The starting design is an antibody Fv, with a heavy chain (HC) and a light chain (LC), set against the ligand-binding domain of an archaeal AsnC/Lrp transcription regulator. Residues are numbered sequentially along each chain, and any without an HC or LC label belong to the target.

Target sequence: MQALVYIRTEPGKALKLLDAVKKVPGVHVAFATTGRFDIVARIEAADLKTLGDAIVSKIQKLPGVKYTETSLIVA

Starting design: VH: QVQLLESGAVLARPGTSVKISCKASGFSIKYYSIHWVKQRPGQGLEWIGGNSPKNGEIMYDPKFQGRVTITADTSTSTVFMELSSLRSEDTAVYYCAREWATIDMYWGQGTLVTVSS VL: DIQMTQSPSSLSASVGDRVTITCKASQDISDFLSWYQQKPEKAPKSLIYYAENLEDGVPSRFSGSGSGTDYTLTISSLQPEDFATYYCLQDKSDLFTFGGGTKVEIK

Predicted starting complex, target first:
Amino acid sequence: MQALVYIRTEPGKALKLLDAVKKVPGVHVAFATTGRFDIVARIEAADLKTLGDAIVSKIQKLPGVKYTETSLIVA
Amino acid sequence: QVQLLESGAVLARPGTSVKISCKASGFSIKYYSIHWVKQRPGQGLEWIGGNSPKNGEIMYDPKFQGRVTITADTSTSTVFMELSSLRSEDTAVYYCAREWATIDMYWGQGTLVTVSS
Amino acid sequence: DIQMTQSPSSLSASVGDRVTITCKASQDISDFLSWYQQKPEKAPKSLIYYAENLEDGVPSRFSGSGSGTDYTLTISSLQPEDFATYYCLQDKSDLFTFGGGTKVEIK
Repeated sequence: MQALVYIRTEPGKALKLLDAVKKVPGVHVAFATTGRFDIVARIEAADLKTLGDAIVSKIQKLPGVKYTETSLIVA
Repeated sequence: QVQLLESGAVLARPGTSVKISCKASGFSIKYYSIHWVKQRPGQGLEWIGGNSPKNGEIMYDPKFQGRVTITADTSTSTVFMELSSLRSEDTAVYYCAREWATIDMYWGQGTLVTVSS
Repeated sequence: DIQMTQSPSSLSASVGDRVTITCKASQDISDFLSWYQQKPEKAPKSLIYYAENLEDGVPSRFSGSGSGTDYTLTISSLQPEDFATYYCLQDKSDLFTFGGGTKVEIK
């Protein structure tokens, strides 16, 4: 399954944190963006539990992450 | 309950090969990078290779390229490192270590390889 | 490839001393630097990740600082259990590089 993970960062941290997000297992692509969120990543995981427990929760522990929102890709 | 258990000490002759195992428990090796690190007696730590966190490809330090093969068996949760054409300077402790995006580093106990003629 | 120069290679200190260890990278590593402690005949133990973040269970007397190419590990008040060898590691690139190590010995 695939998802988009939207990441809001501490001010001034987006570009450094983008490099860290690109190292996350299962991340296919990641971009720094404008708007409500600072980074968007497209992520592949085996199931919802893996996405939440092994990927999203660990992204939230990266230094400079304020919070995340996850959208499943359905089409 | 995270554990990396390496295979036992090996005594080998120059020119032969050794294959070391690293059995993981308490986590899925599918979602972590596994690295191998060499330490000669009284010397520092030297990275050998591991899978890339970006795409899962195996990367090797150029010093070891061509002599080292890193493989994994996800069904047994075991990672292997094979070192060929052994020399006396390959006498060292070899560690496996897991890593997730530069965090969650955890080390095996190390495997002593002794190369003697 | 990125070279890591760690200094000093050894130092002698007393319990209670402030100890400072440095690592210098040949190019900007953007805080992709970690610190490890190793005691004789033991596996390394992770201390600090992303230059300044303490691993769980690591005493607060350890701290990391720095940016760009220059990074520092500080032990604010050395304890008997802190006599060990310390290593930095860069993982900015796919080819990881350890510093040469710093042996901290009792004076």

The Fv covers two helices and their neighbouring loops. From CDR-H3, HC W100 lies against a largely hydrophobic patch formed by V24, P25, I59, L62 and K58, while HC A101 rests on K23 and V24. On the other chain, LC F32 covers D19, A20 and K23, and LC Y49, LC Y50 and LC N53 gather around P63. Salt bridges join HC D104 to K58, LC D31 to K16 and LC K92 to D19.

All structures and effects described here come from computer modelling, and none has been confirmed by experiment. Each trial mutates the running best and is compared with it.

## Trial 1: HC position 99

HC E99→Q gives a predicted gain. Neither the glutamate nor the glutamine makes steady contact with the target, so the effect is probably indirect. Elsewhere in CDR-H3, HC W100 reaches I55 and HC I103 meets L62, while HC T102 leaves K23. Removing the charge may let the loop settle more closely onto the hydrophobic patch. This variant becomes the running best.

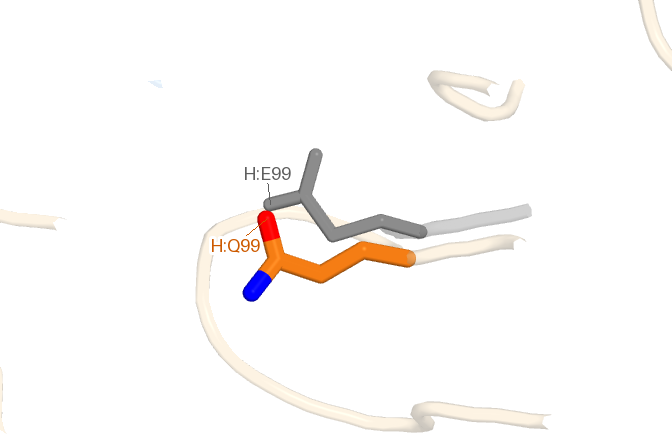
HC E99→Q, with no target residue near enough to draw; close-ups show the old side chain in gray, the new one in orange and target residues in blue. Only one of the repeated predictions is pictured each time, with dashes for its possible hydrogen bonds; the description keeps to bonds found in a majority of the models.

## Trial 2: HC 31 and 53, LC 49

Together, HC Y31→F, HC P53→A and LC Y49→D rank far worse. The variant has no reliable placement on the target, so only the old contacts can be read: HC Y31 against P25, T50 and A54, HC P53 against P25, and LC Y49 against P63. The mutations remove a hydroxyl, a rigid proline ring and an aromatic face. Any could matter, and all are discarded.

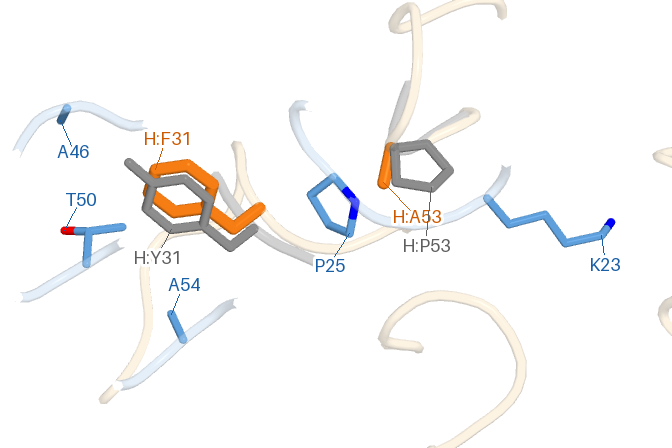
HC Y31→F and HC P53→A with target residues K23, P25, A46, T50 and A54.

## Trial 3: LC position 30

With LC S30→T, computed binding stays about level. Serine only grazes D19, and threonine does the same, so the added methyl group seems to find nothing useful. HC Y32 also stops leaning on K58, without evident cost. Serine stays.

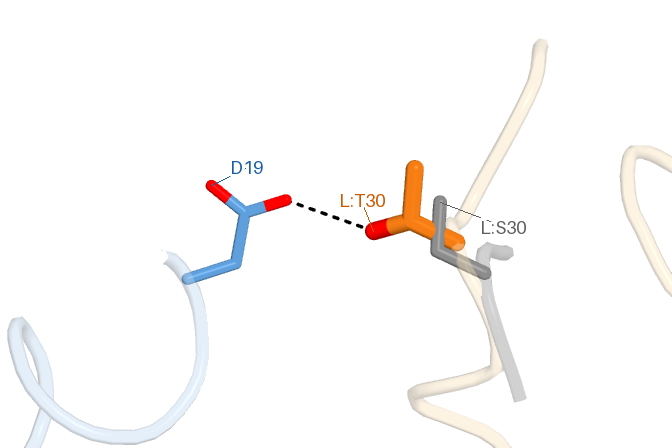
LC S30→T beside target D19.

## Trial 4: LC position 50

LC Y50→F is predicted to strengthen binding. The tyrosine donates a hydrogen bond to the K16 backbone and lies on P63. Phenylalanine keeps the P63 contact and rests against K16 instead of bonding to it. HC Y32 also loses its hydrogen bond to K58.

A hydroxyl must give up water to enter an interface, and its new hydrogen bond does not always repay that cost. A plain ring may therefore suit this spot better. The mutation joins the running best.

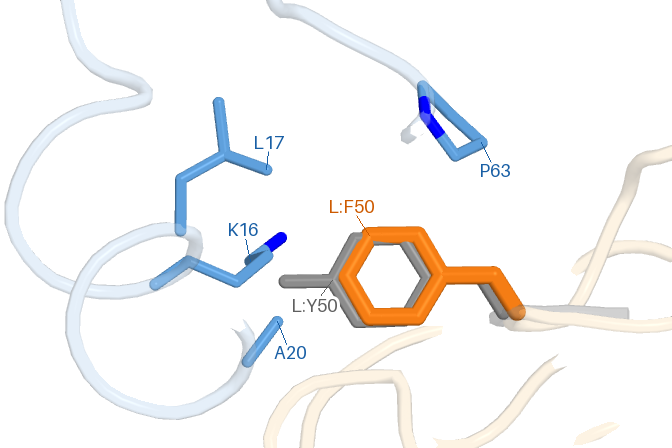
LC Y50→F with target K16, L17, A20 and P63.

## Trial 5: LC position 49

Computed binding goes down with LC Y49→K. This framework tyrosine sits against P63, whereas lysine hardly reaches it. Aromatic faces pair well with proline rings, and a flexible, charged chain is probably a poor substitute. HC Y32 regains its hydrogen bond to K58, but that does not compensate, and the tyrosine is kept.

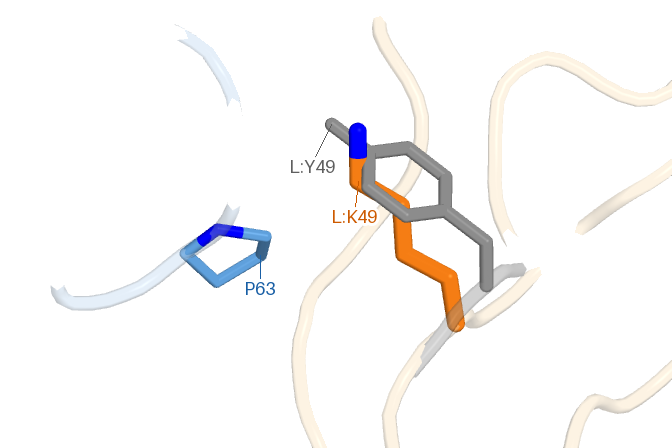
LC Y49→K next to target P63.

## Trial 6: HC 54, LC 32 and 92

The combination of HC K54→V, LC F32→Q and LC K92→Y ranks about the same as the running best. HC K54 only skims K22, V27 and H28, while valine settles against K23 and V27. LC Q32 replaces the ring's contacts with D19, A20 and K23 by a hydrogen bond to K23. LC Y92 trades the salt bridge to D19 for close packing and keeps a backbone hydrogen bond to K23.

Nearby, LC S30 gains a hydrogen bond to D19, LC F50 shifts from K16 to L17 and A20, and HC A101 loses V24. These exchanges may simply cancel, and the running best is unchanged.

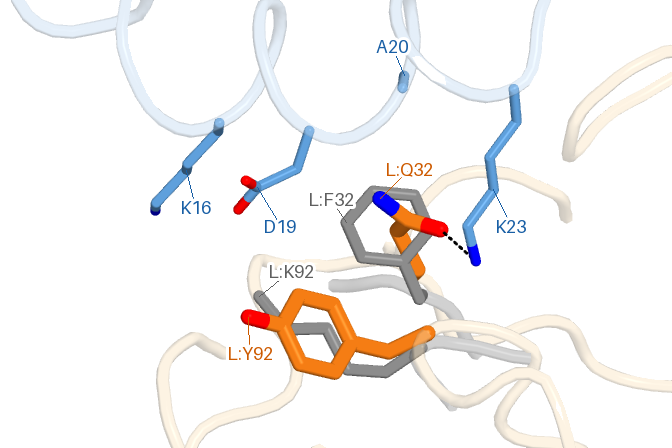
LC F32→Q and LC K92→Y with target K16, D19, A20 and K23.

## Trial 7: LC position 31

LC D31→S brings a predicted loss. Aspartate both lies against K16 and forms a salt bridge with it. Serine manages a hydrogen bond to the same lysine, but it is shorter and neutral, which suggests that a polar partner alone does not replace the charge pair. Aspartate remains.

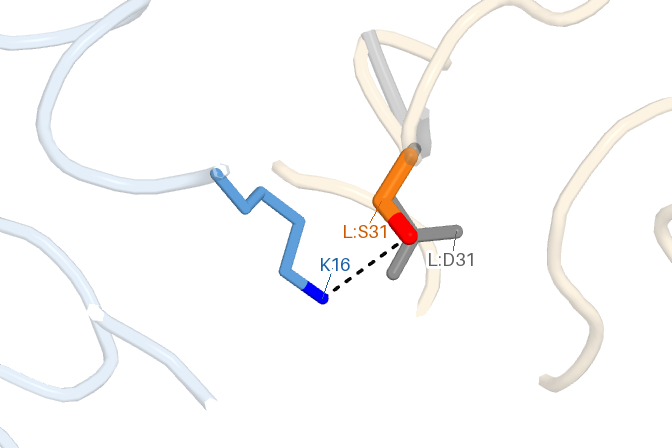
LC D31→S facing target K16.

## Trial 8: HC 32 and 102, LC 50

Making HC Y32→I, HC T102→D and LC F50→I together causes a large predicted loss, and the model cannot place the variant with confidence. In the running best, HC Y32 brushes K58, HC T102 brushes A20, and LC F50 lies on K16 and P63. Two rings give way to branched side chains, and a charge appears near the nonpolar A20. Either change could be costly, but their shares cannot be separated. None is kept.

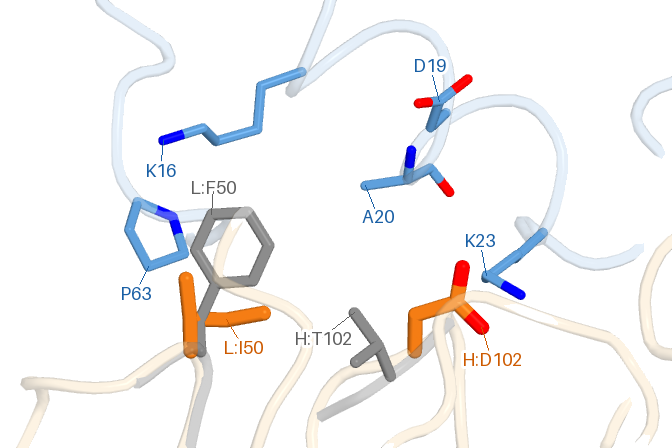
LC F50→I and HC T102→D, laid onto the earlier design's pose, with target K16, D19, A20, K23 and P63.

## Trial 9: LC position 31

LC D31→L is predicted to weaken binding sharply. Leucine still lies against K16 but cannot form the salt bridge. LC F50 also loses K16, while the HC Y32 hydrogen bond to K58 returns.

Read alongside serine, this suggests an order of preference opposite K16: a negative charge first, a neutral hydrogen-bonding group next, and a hydrocarbon last. The running best keeps its aspartate.

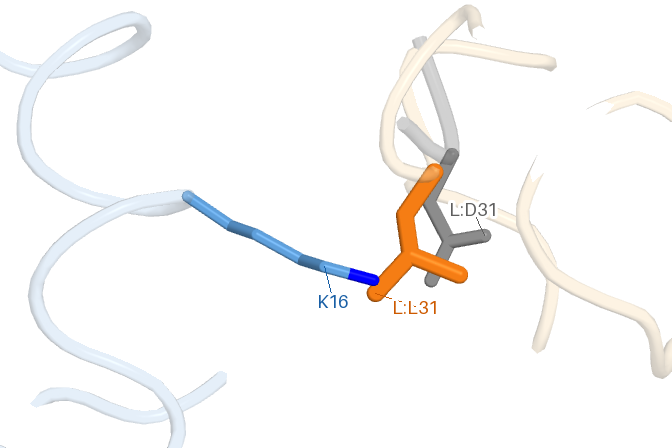
LC D31→L facing target K16.

## Trial 10: LC position 52

LC E52→D makes no clear difference to computed binding. Neither side chain holds a steady target contact here, and the charge is preserved. The HC Y32 hydrogen bond to K58 appears again; it has now come and gone without tracking the outcome. Glutamate stays.

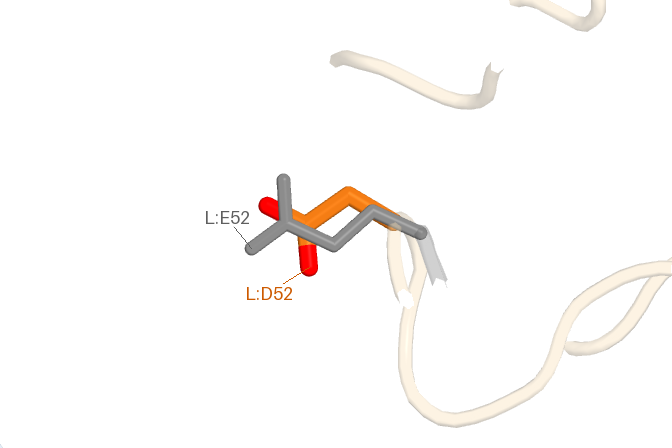
LC E52→D, with no target residue close enough to be drawn.

## Trial 11: LC position 32

Computed binding drops steeply with LC F32→R, and no dependable pose emerges. The phenylalanine covers D19, A20 and K23. Arginine might in principle pair with D19, but it also brings a long, positive side chain close to K23 and K16. Since neutral glutamine was accommodated in trial 6, albeit with other mutations, charge or length is a likelier problem than losing the ring. The mutation is dropped.

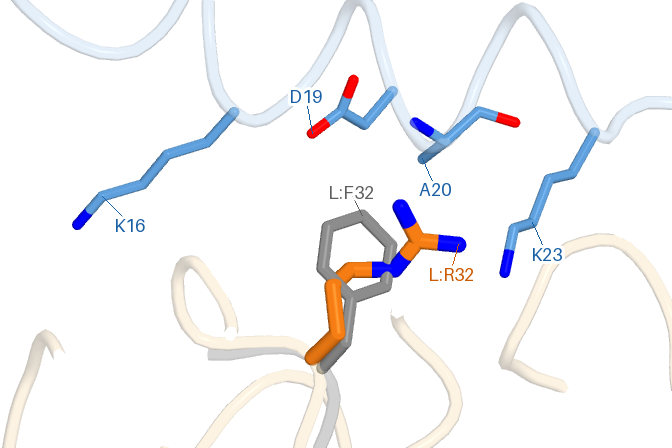
LC F32→R with target K16, D19, A20 and K23.

## Trial 12: HC 54 and 105, LC 96

HC K54→N, HC M105→F and LC F96→W together rank better. Where the lysine made only glancing contact, asparagine forms hydrogen bonds to the backbone of K22, V24 and V27. HC Y32 also bonds to K58.

HC 105 and LC 96 have no steady target contact before or after, although larger aromatic residues could alter how the two chains support their loops. The new hydrogen bonds are the most visible change, but this trial cannot assign them the credit. All three mutations enter the running best.

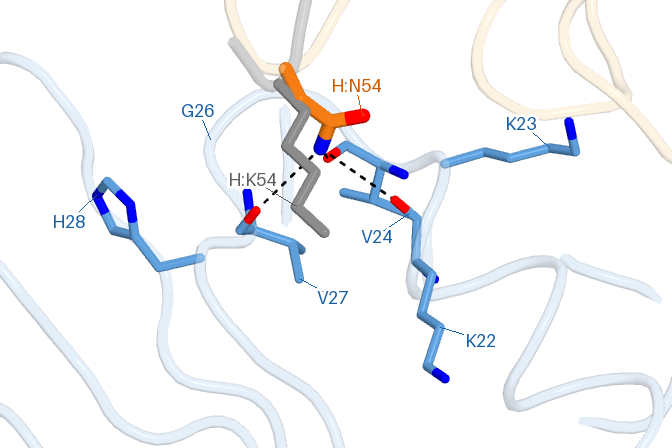
HC K54→N with target K22, K23, V24, G26, V27 and H28.

## Trial 13: HC 54, LC 32 and 92

HC N54→V, LC F32→Q and LC K92→Y yield a predicted gain. Valine gives up the asparagine's backbone hydrogen bonds and only grazes K22 and K23. LC Q32 exchanges the ring's packing for a hydrogen bond to K23. LC Y92 rests on D19, losing both the salt bridge there and the backbone bond to K23.

Around them, LC D91 gains a salt bridge to K23, and LC S30 now touches and hydrogen-bonds to D19. HC W100 loses a hydrogen bond to the A54 backbone, and LC F50 leaves K16. The reorganized polar network around D19 and K23 may outweigh these losses.

The same three residues brought no benefit in trial 6. That variant differs from this one only in lacking HC F105 and LC W96, so the pair appears to help without steadily touching the target. This design becomes the running best.

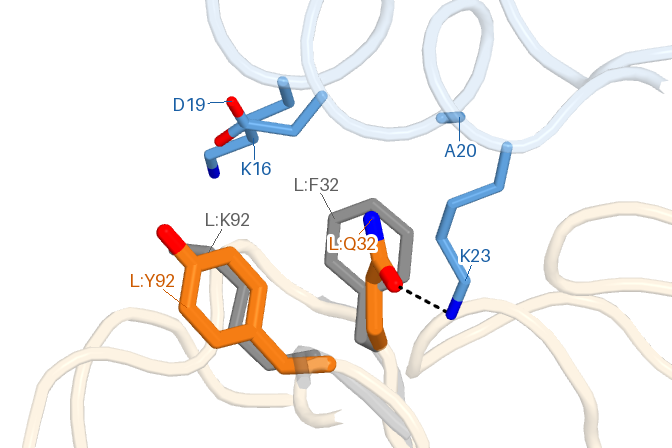
LC F32→Q and LC K92→Y with target K16, D19, A20 and K23.

## Trial 14: HC 31, LC 49 and 52

The set HC Y31→W, LC Y49→F and LC E52→D ranks worse. At HC 31, tryptophan keeps T50 but exchanges A54 for P25. LC F49 lies on P63 just as tyrosine does. In the current running best, LC E52 forms a salt bridge with K13, which the shorter aspartate does not make.

A mutation that was harmless in trial 10 thus now removes a contact. That may contribute to the predicted loss, though the other two mutations could as well. None is carried forward.

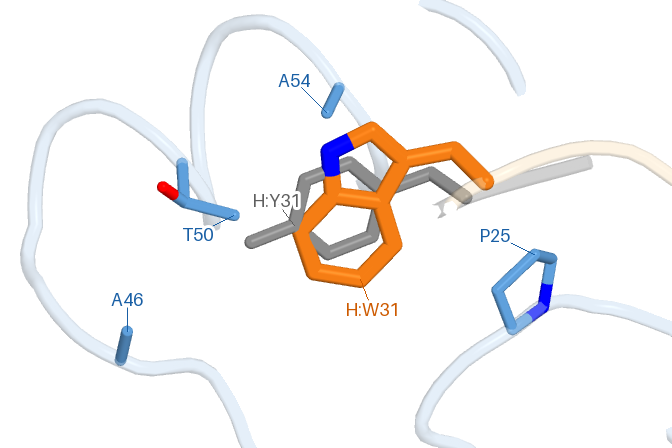
HC Y31→W with target P25, A46, T50 and A54.

## Trial 15: HC 53 and 101, LC 92

HC P53→T, HC A101→D and LC Y92→R are predicted to weaken binding greatly, leaving the pose uncertain. Before the change, HC P53 rests on K23, HC A101 on K23 and V24, and LC Y92 on D19. Aspartate near K23 and arginine near D19 look complementary on paper. However, HC 101 sits beside the hydrophobic patch, where a charge may be expensive to bury. The cause remains unresolved, and the set is discarded.

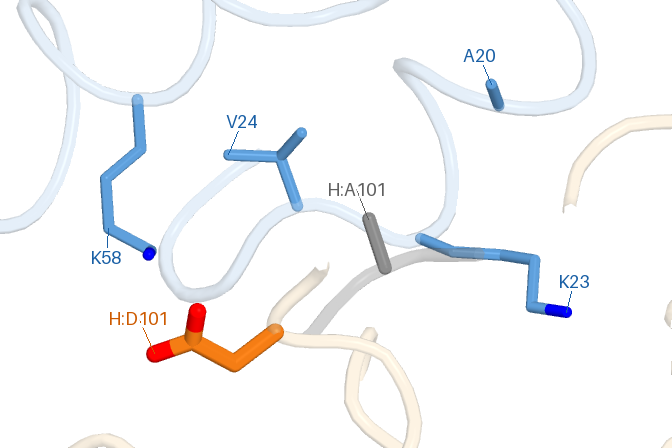
HC A101→D, laid onto the earlier design's pose, with target A20, K23, V24 and K58.

## Trial 16: HC 31 and 101, LC 50

A large predicted loss follows HC Y31→W, HC A101→Y and LC F50→L, again without a trustworthy pose. The original residues touch T50 and A54, K23 and V24, and L17 and P63, respectively. Tyrosine may be too bulky for the alanine's space, and leucine lacks a flat face to offer P63. Neither idea is tested alone, and the running best stands.

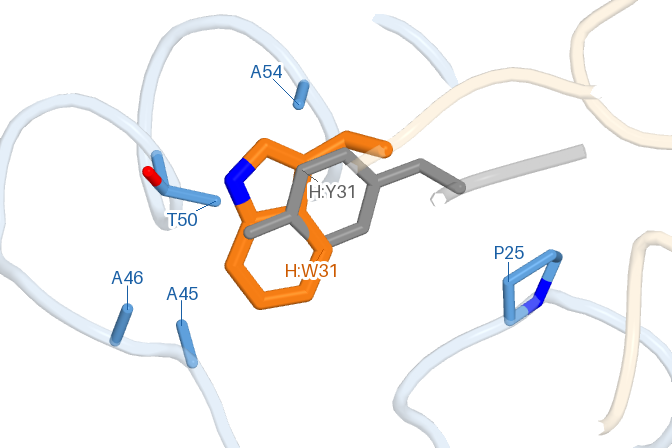
HC Y31→W with target P25, A45, A46, T50 and A54.

## The final design

The best design overall is the one from trial 13. It carries HC K54→V, HC E99→Q and HC M105→F, along with LC F32→Q, LC Y50→F, LC K92→Y and LC F96→W. It ranks far better than the start, and its interface is predicted with confidence.

Final design: VH: QVQLLESGAVLARPGTSVKISCKASGFSIKYYSIHWVKQRPGQGLEWIGGNSPVNGEIMYDPKFQGRVTITADTSTSTVFMELSSLRSEDTAVYYCARQWATIDFYWGQGTLVTVSS VL: DIQMTQSPSSLSASVGDRVTITCKASQDISDQLSWYQQKPEKAPKSLIYFAENLEDGVPSRFSGSGSGTDYTLTISSLQPEDFATYYCLQDYSDLWTFGGGTKVEIK

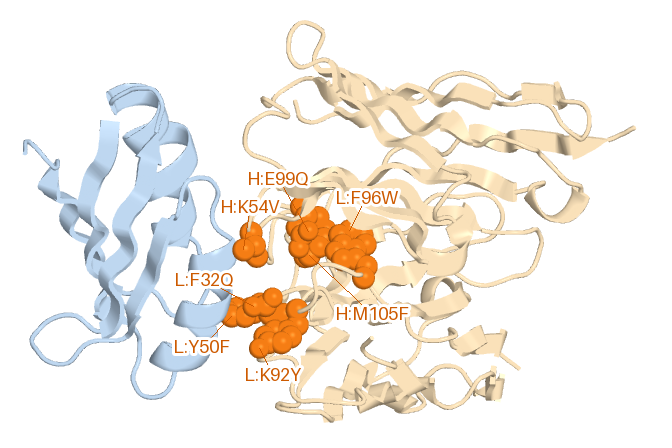
The whole final complex, with the target in pale blue, the binder in pale orange and side chains that differ from the start as orange spheres.

## What this target wants

The predictions favor a hydrophobic centre bordered by partners for the target's lysines. HC W100 covers the patch around V24, P25, I59 and L62, flanked by HC I103 and the small HC A101, although none of these was tested alone. Around P63 they favor aromatic rings, with tyrosine over lysine at LC 49 and phenylalanine over tyrosine at LC 50.

The clearest charge preference is for aspartate at LC 31, opposite K16. The final model also pairs HC D104 with K58, LC E52 with K13 and LC D91 with K23. Neutral, polar LC Q32 and aromatic LC Y92 suit the region around D19 and K23 as part of a combination. Residues without steady contact count too: glutamine is favored over glutamate at HC 99, and HC F105 with LC W96 appears helpful as a pair.

The predictions argue against removing the charge at LC 31 and against placing arginine at LC 32 or lysine at LC 49. On the weaker evidence of combined mutations, they also discourage charge or bulk at HC 101, aliphatic residues at LC 50, and replacing HC Y31 or HC P53.